Tuning a minibinder against a DUF3168 domain

The target was a DUF3168 domain-containing protein from Actinomycetaceae: MTPEEILIKALADGLRLRVSGDVPATRPDAFVTVERTGGAQTRFLDHGTYAVQVWAKSRANAGKLAQTVASYITNQLPTENAHIGRSTVESLYHFPDPDSPLERYQLTVSAVITLS

The starting design was a 69-residue minibinder: MSDDDDSDELLQVMKRLLRQLAARAGLSPEEYDRALEAVLEPMMDGGPKSPSDLSSLVADIIRRVIRDA

The two are predicted to dock like this:
């Protein structure tokens, strides 16, 4: 599995939400997308930066869910997953998609993930 | 690096020890990442087989990271 796939699976398992790389064709009322946006690799670690987007029906619901996702990444994700060494939320902000009826928030996440 | 359940268990034990000892030693996030990298190398080469051996490895690596800082 790639580091991005490891992060997707870890968030899906921990949050019990639909989490994917691409926006799903059939959109649930709330879901999360993950995209690696940069970072470097060493021999054993991926030091990636990720856009974690949280989608929901209203701005209030998307913002509240984004806070829940951020708390999970900060407090639980590294302890619950063998391959994630560290993860931090660097920013969290409203990030609307003008082409979508759903509201969206974005988290900027740094994660250190073991290479396999 | 093996993807089997025993490999994942050993990795989780190592990470728990590293977090505890790094916190006691006051490692920065960057120092923590360097220590994690350094522990993974011998683990990939069939290194420590027991919790006692793993604890010694982690402690030695933390001391090296601090010394080299």
């Amino acid at each position: 599995m790639t580091p991005e796939e490891i992060l997707i699976k870890a968030l899906a398992d921990g949050l019990r939400l639909r989490v994917s790389g691409d926006v799903p064709a059939t959109r649930p009322d709330a879901f999360v997308t993950v995209e690696r946006t940069g970072g470097a690799q060493t021999r054993f670690l991926d030091h990636g930066t990720y856009a974690v987007q949280v989608w929901a029906k209203s701005r209030a619901n998307a913002g509240k869910l984004a806070q829940t996702v951020a708390s999970y990444i900060t407090n639980q994700l590294p302890t619950e997953n063998a391959h994630i060494g560290r993860s931090t939320v660097e920013s969290l902000y409203h990030f609307p998609d003008p082409d979508s009826p759903l509201e969206r928030y974005q988290l900027t996440v740094s994660a250190v993930i073991t290479l396999s | 690096m093996s993807d089997d359940d025993d490999s994942d268990e050993l990795l989780q034990v190592m990470k728990r020890l590293l977090r505890q000892l790094a916190a006691r030693a006051g490692l920065s996030p960057e120092e923590y990442d360097r220590a994690l990298e350094a522990v993974l190398e011998p683990m990939m080469d069939g290194g420590p087989k027991s919790p006692s051996d793993l604890s010694s490895l982690v402690a030695d690596i933390i001391r090296r990271v601090i010394r080299d800082a």

The binder laid two helices across the site. Helix 1 met the target's P78 to I84 stretch, where a helix ends in a loop. Helix 2 lay over the target's T42, R43 and F44 loop and the strand residues L45, H47 and R86. All structures and binding effects here were computed, not observed. A script chose the changes, each time on the best design so far, the template.

The first variant was D5M+Q12N+P29N+Y32F. D5 had no steady contact, Q12 rested on target A82, P29 grazed target R86, and Y32 packed against it. Stronger binding than the start was predicted, and all four changes entered the template. N12 and F32 kept their partners, M5 stayed free, and N29 now packed on R86. That closer fit may have helped, though no change was tested alone.

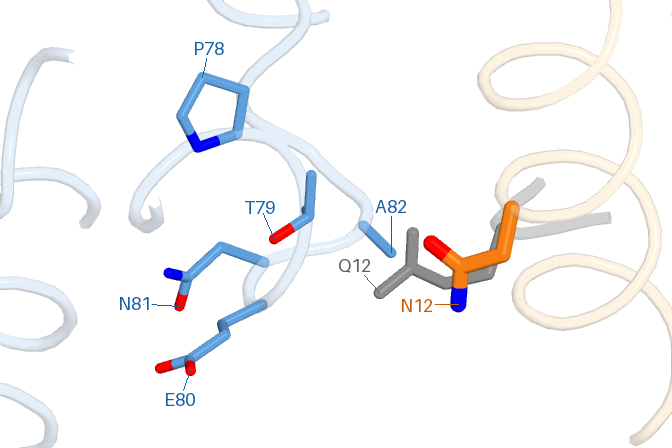
Q12N beside target P78 to A82, with the old side chain gray, the new one orange and the target's residues blue. These views use one predicted model apiece and draw its polar contacts as dashes; the discussion ignores those that don't recur across predictions.

N12M+R19Q+E37L+E41D altered both helices. N12 touched target A82 and R19 target T79. E37 hydrogen-bonded to target T42 and the R43 and F44 backbone while packing on F44 and L45, and E41 formed a salt bridge with R43. Predicted affinity fell sharply, and no reliable pose emerged. Leucine cannot make glutamate's hydrogen bonds, and the shorter aspartate may have struggled to reach R43.

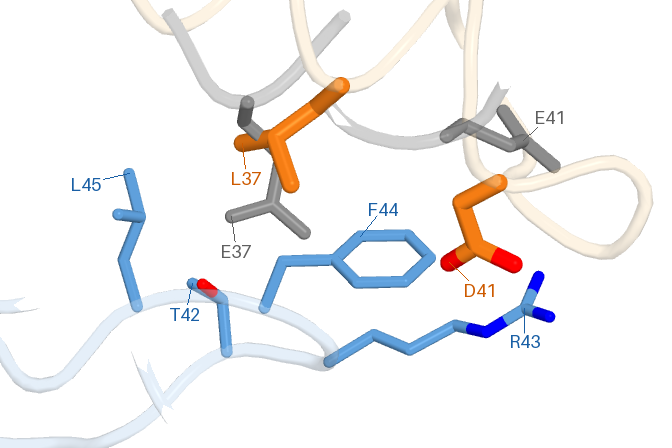
E37L and E41D overlaid on the template's pose, by target T42 to L45.

N12T+F32M+E37D+L40Y replaced side chains lying on target A82 (N12), R86 (F32), the T42 loop (E37), and F44 and L45 (L40). The modelled interface bound far worse. T12 and M32 made only glancing contact, and Y40 additionally reached target T114. D37 hydrogen-bonded to target T42 and H47 but lost the loop backbone, suggesting that glutamate's length mattered. A new salt bridge from binder D45 to target R43 did not compensate.

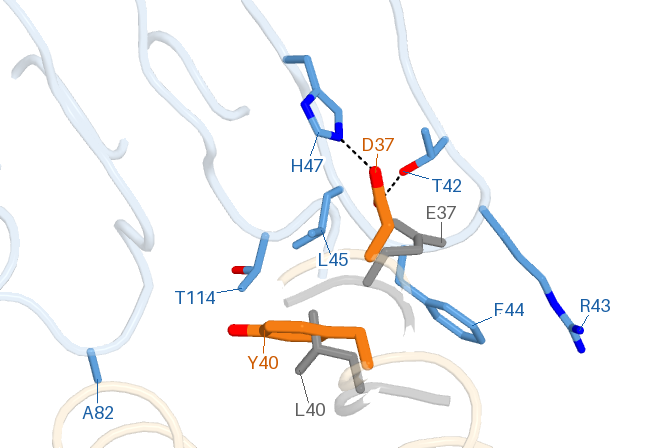
E37D and L40Y with target T42 to L45, H47 and T114.

In L11Y+R19S+N29S+L40I, the outgoing L11 packed on target A82 and H83, R19 on T79, N29 on R86, and L40 on F44 and L45. In silico, affinity dropped steeply. S29 and I40 kept their partners, but Y11 and S19 held none, and binder D8 and N12 stopped packing on A82. Helix 1 had apparently loosened.

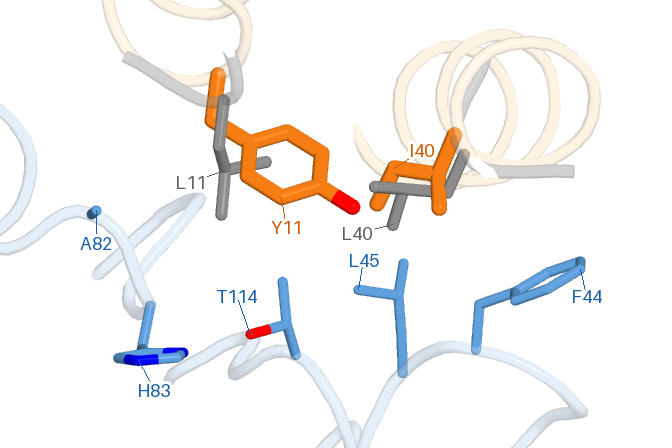
L40I and L11Y near target F44, L45, A82 and H83.

D8N+D33L+E37V+E41D removed three acids and shortened another. D8 hydrogen-bonded to target H83, D33 lay on target H47 and paired with R86, and E37 and E41 held the T42 loop. The set was expected to weaken binding greatly, and its placement was uncertain. Stripping carboxylates from a surface bearing two arginines was a plausible cause.

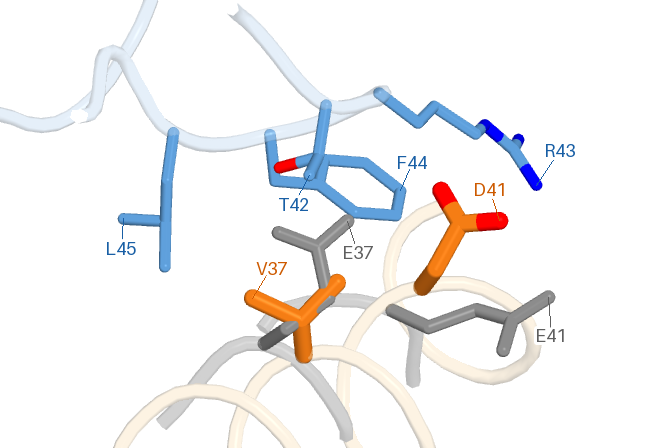
E37V and E41D overlaid on the template's pose, beside target T42 to L45.

Of the residues replaced in D3G+S7T+R19F+R24K, only R19 had a steady partner, target T79. The prediction was for weaker binding than the template's. F19 covered both P78 and T79 of the target, while binder E37 lost its bond to the target R43 backbone. The other new residues made no steady contact, and the contacts did not clearly explain the loss.

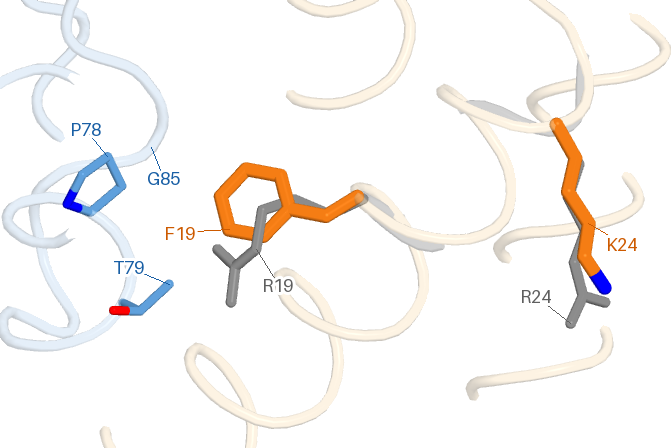
R19F and R24K, with target P78, T79 and G85.

K15V+N29F+L36I+E37K took out K15, which hydrogen-bonded to the backbone of target P78, N81, A82 and I84. N29 lay on target R86, L36 on L45, and E37 on the T42 loop. Computed affinity decreased greatly, with no dependable pose. A lysine amine suits the carbonyls exposed at a helix end, and valine has nothing to offer them. K37 would also have put positive charge near target R43.

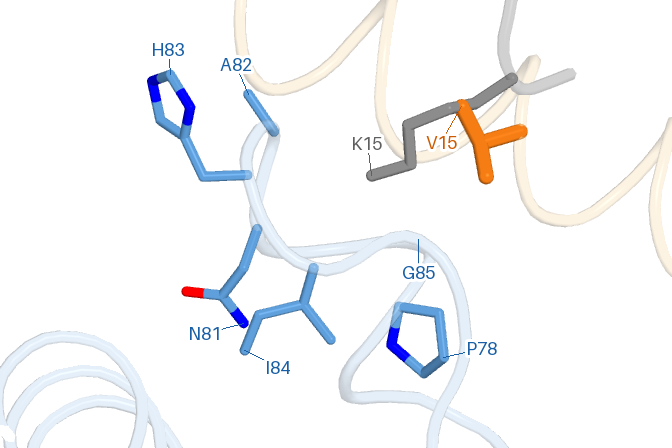
K15V overlaid on the template's pose, facing target P78 and N81 to G85.

L11I+D33N+L36N+E37M changed the leucines on target A82 and H83 (L11) and L45 (L36), along with the acids at R86 (D33) and the T42 loop (E37). This interface was predicted to bind much worse and could not be placed with confidence. Probably the chemistry was mismatched both ways, with neutral groups replacing the acids and an amide against greasy L45.

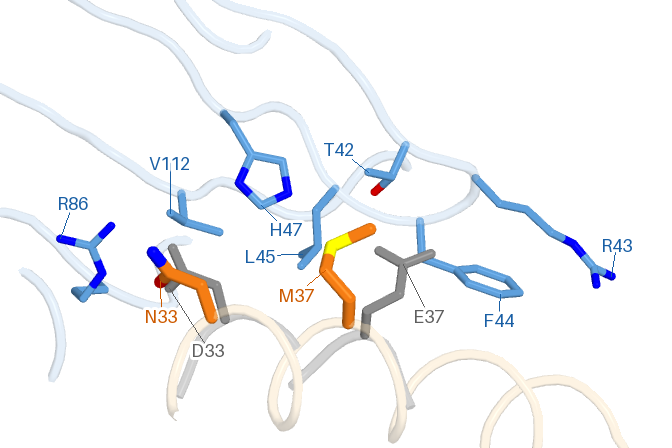
E37M and D33N overlaid on the template's pose, with target T42 to L45, H47 and R86.

R16A+L17F+R19F+L21E was confined to helix 1, where R19 touched target T79 and the other three had no steady contact. In silico, it raised affinity, and all four changes joined the template. F19 spread over target P78 and T79, and binder F32 gained target G85. A ring suits a proline surface, but F19 had made the same contacts in a losing variant, so its companions probably mattered, perhaps through the helix's own packing.

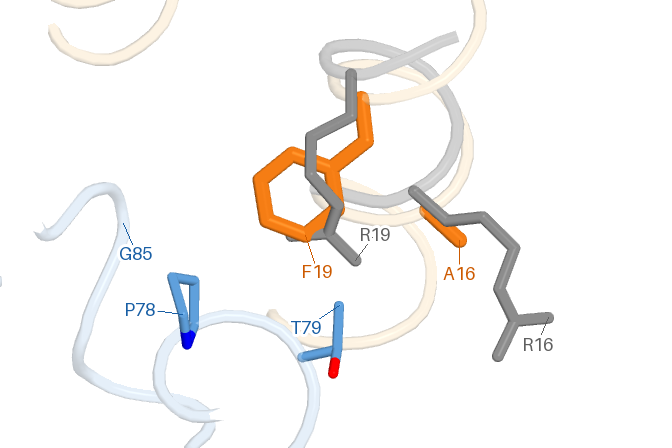
R19F and R16A, with target P78, T79 and G85.

On this template, D8H+N29Q+E37N+E41F altered the partners of target H83 (D8), R86 (N29), T42 and F44 (E37), and R43 (E41). It was expected to weaken binding severely, and no trustworthy pose was found. Asparagine is shorter than glutamate and uncharged, and phenylalanine cannot form a salt bridge, so the hold on the loop had probably gone.

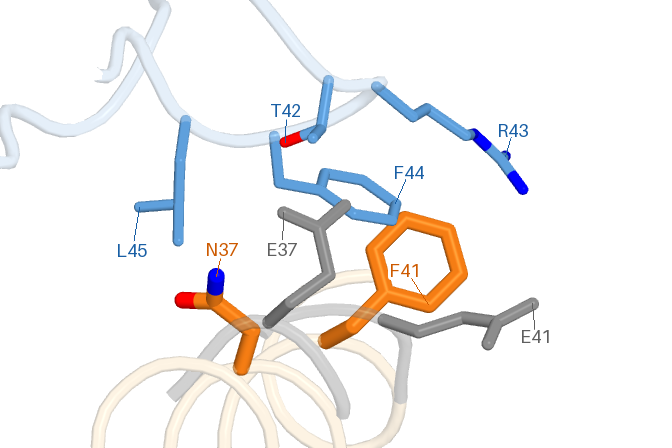
E37N and E41F overlaid on the template's pose, by target T42 to L45.

F32L+L36M+E37S+D45K fell entirely in helix 2. F32 packed on target G85 and R86, L36 on L45, and E37 on the T42 loop, while D45 was free. Much weaker binding was predicted. The binder shifted, with L32 on target L45 and R86, M36 on F44 and L45, and S37 merely brushing F44. Binder D8 and N12 left target A82. Serine was presumably too short to secure the loop.

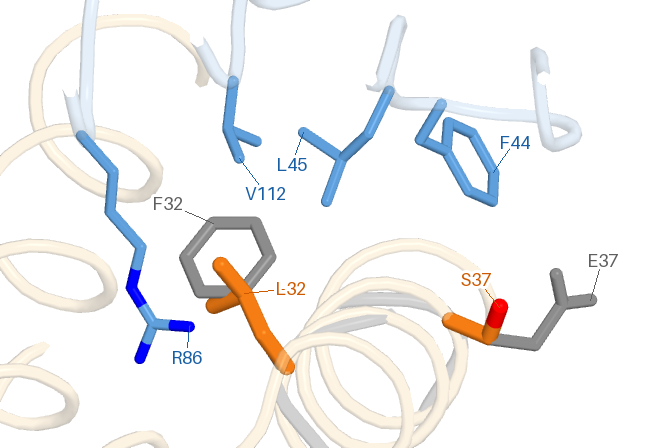
E37S and F32L near target F44, L45 and R86, with the template superposed on the variant.

In D8P+L11D+E37K+L40F, the original D8 touched target A82 and H83, L11 touched A82, and E37 and L40 shared F44 and L45. Modelled affinity fell a long way, and the pose was unresolved. A charge in place of L11's hydrophobic contact and a reversed charge at 37 were both reasonable suspects.

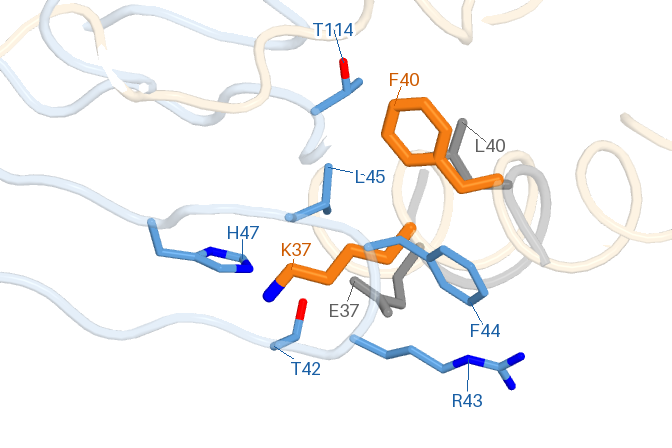
E37K and L40F overlaid on the template's pose, with target T42 to L45 and H47.

D8E+N12Q+K15E+N29D involved the residues on target H83 (D8), A82 (N12), the P78 to I84 backbone (K15) and R86 (N29). The computed interface bound far worse and had no convincing pose. I would suspect K15E first, because a carboxylate cannot donate hydrogen bonds to carbonyls, and the starting design had accommodated Q12.

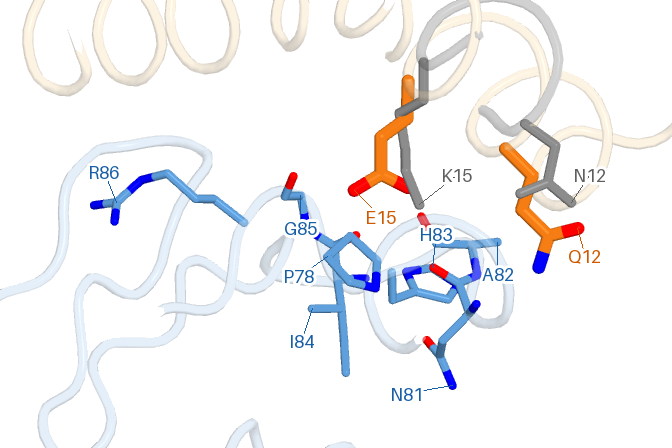
K15E and N12Q overlaid on the template's pose, beside target P78 and N81 to R86.

L11K+F19Y+F32V+E41P replaced side chains on target A82 (L11), P78 and T79 (F19), G85 and R86 (F32), and R43 and F44 (E41). In silico, it lowered affinity substantially. K11 found a hydrogen bond to target T114 and Y19 one to the G85 backbone, but V32 scarcely reached R86. The R43 salt bridge vanished, and binder E37 let go of target F44, perhaps because proline disturbed helix 2.

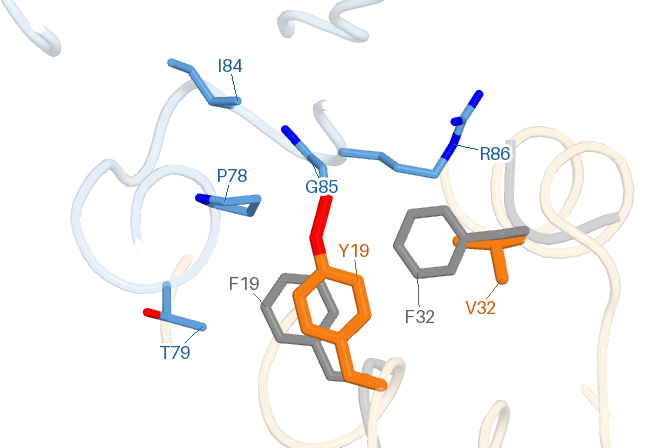
F19Y and F32V with target P78, T79, G85 and R86.

K15Y+L36F+L40A+E41L changed the lysine at the target's helix end, the leucines over target L45 and F44, and the glutamate paired with R43. It was expected to weaken binding greatly, and the binder found no clear position. Tyrosine probably could not mimic lysine's compact amine, and alanine would have left much of the hydrophobic patch uncovered.

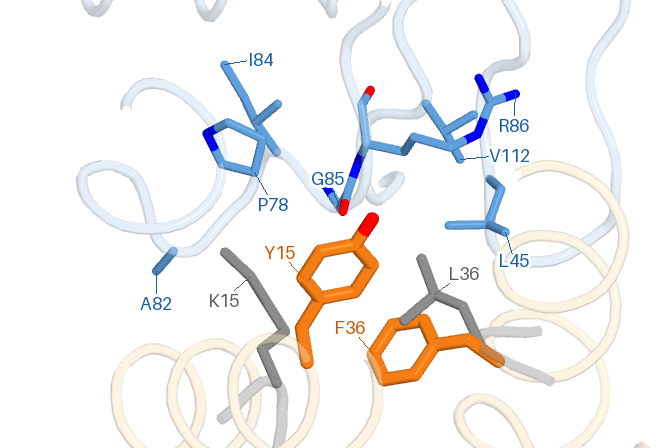
K15Y and L36F overlaid on the template's pose, near target L45, P78, A82 and I84.

In F32Q+E37D+L40E+D45S, F32 had covered target G85 and R86, E37 and L40 had met F44 and L45, and D45 had no steady partner. Far weaker binding was predicted, without a credible pose. Polar replacements at 32 and 40 likely sacrificed packing, while aspartate again shortened the reach at 37.

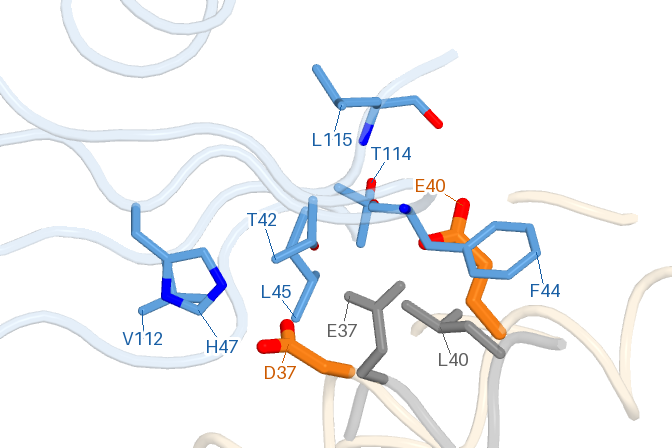
E37D and L40E overlaid on the template's pose, by target T42, F44, L45 and H47.

D8S+L11M+N29D+D33L changed D8 and L11, both on target A82, and N29 and D33, both on target R86. Predicted affinity decreased sharply. The binder docked differently, with S8 and M11 out of contact, D29 bonded to target T42 and the R43 backbone, and L33 on F44. Losing D33's salt bridge may have freed helix 2 to move.

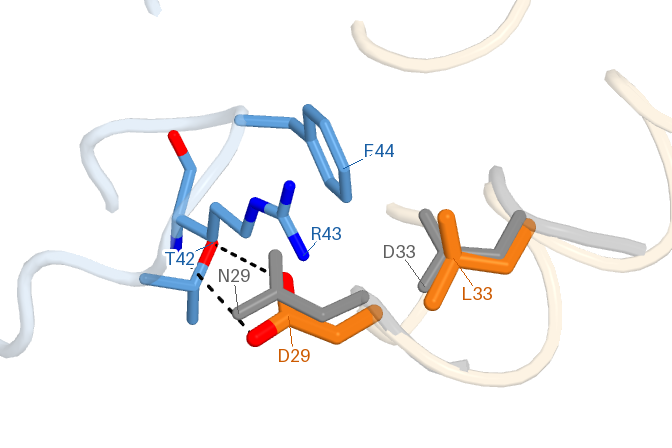
N29D and D33L by target T42, R43 and F44, with the template superposed on the variant.

D6P+D8P+S28N+N29D combined two free loop positions, D6 and S28, with D8 on target A82 and H83 and N29 on target R86. The modelled interface bound about as well as the template's, and the template stayed. P8 only skimmed its partners, while binder M5 picked up target T114. D29 formed a salt bridge with R86 but sat near the like charge of target E90. Gains and losses may have cancelled, and D8's hydrogen bond appeared dispensable here.

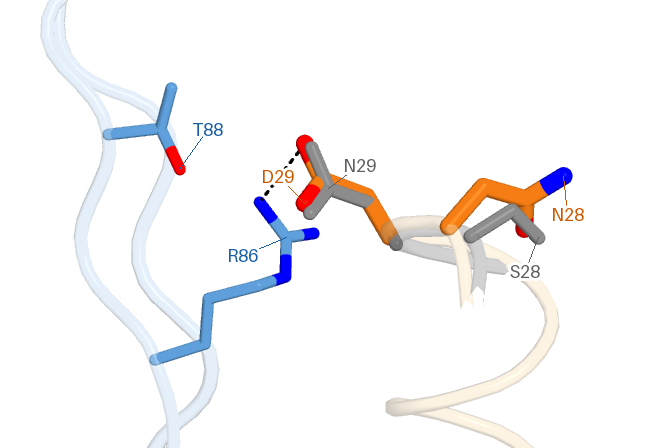
N29D and S28N, with target R86 and T88.

The best design thus carried D5M+Q12N+P29N+Y32F and R16A+L17F+R19F+L21E, and was predicted to bind better than the start, with a confidently modelled interface: MSDDMDSDELLNVMKAFLFQEAARAGLSNEEFDRALEAVLEPMMDGGPKSPSDLSSLVADIIRRVIRDA

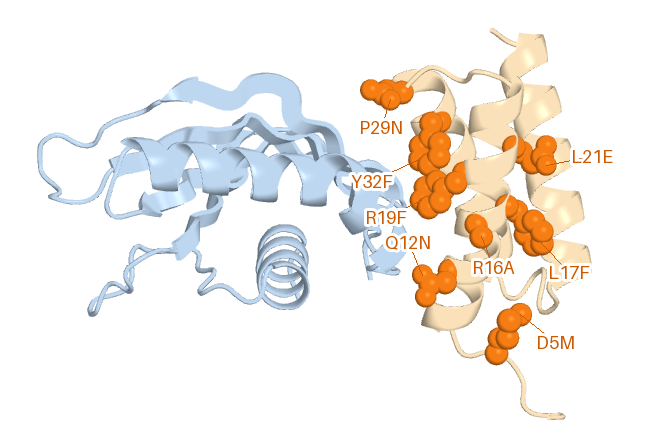
The final complex, target pale blue and binder pale orange, with side chains that differ from the start as orange spheres.

Since changes always came in groups, the preferences at single positions remain inferences. The predictions favored a lysine at binder position 15 for the target's P78 to I84 backbone, a glutamate at 37 for T42 and the F44 backbone, and acids at 33 and 41 for R86 and R43. Around these they favored hydrophobic packing, with binder L11 on target A82, F32 on G85 and R86, and L36 and L40 over the F44 and L45 patch, which binder M44, never varied, also touched. F19 on target P78 and T79 helped, if at all, only in the right company. Binder positions 8 and 29 allowed some latitude, and both predicted gains came from sets that left the charged anchors and contacting leucines intact. The things to avoid were shortening, neutralizing or reversing those anchors, and disturbing the packing between them, even in exchange for new hydrogen bonds elsewhere.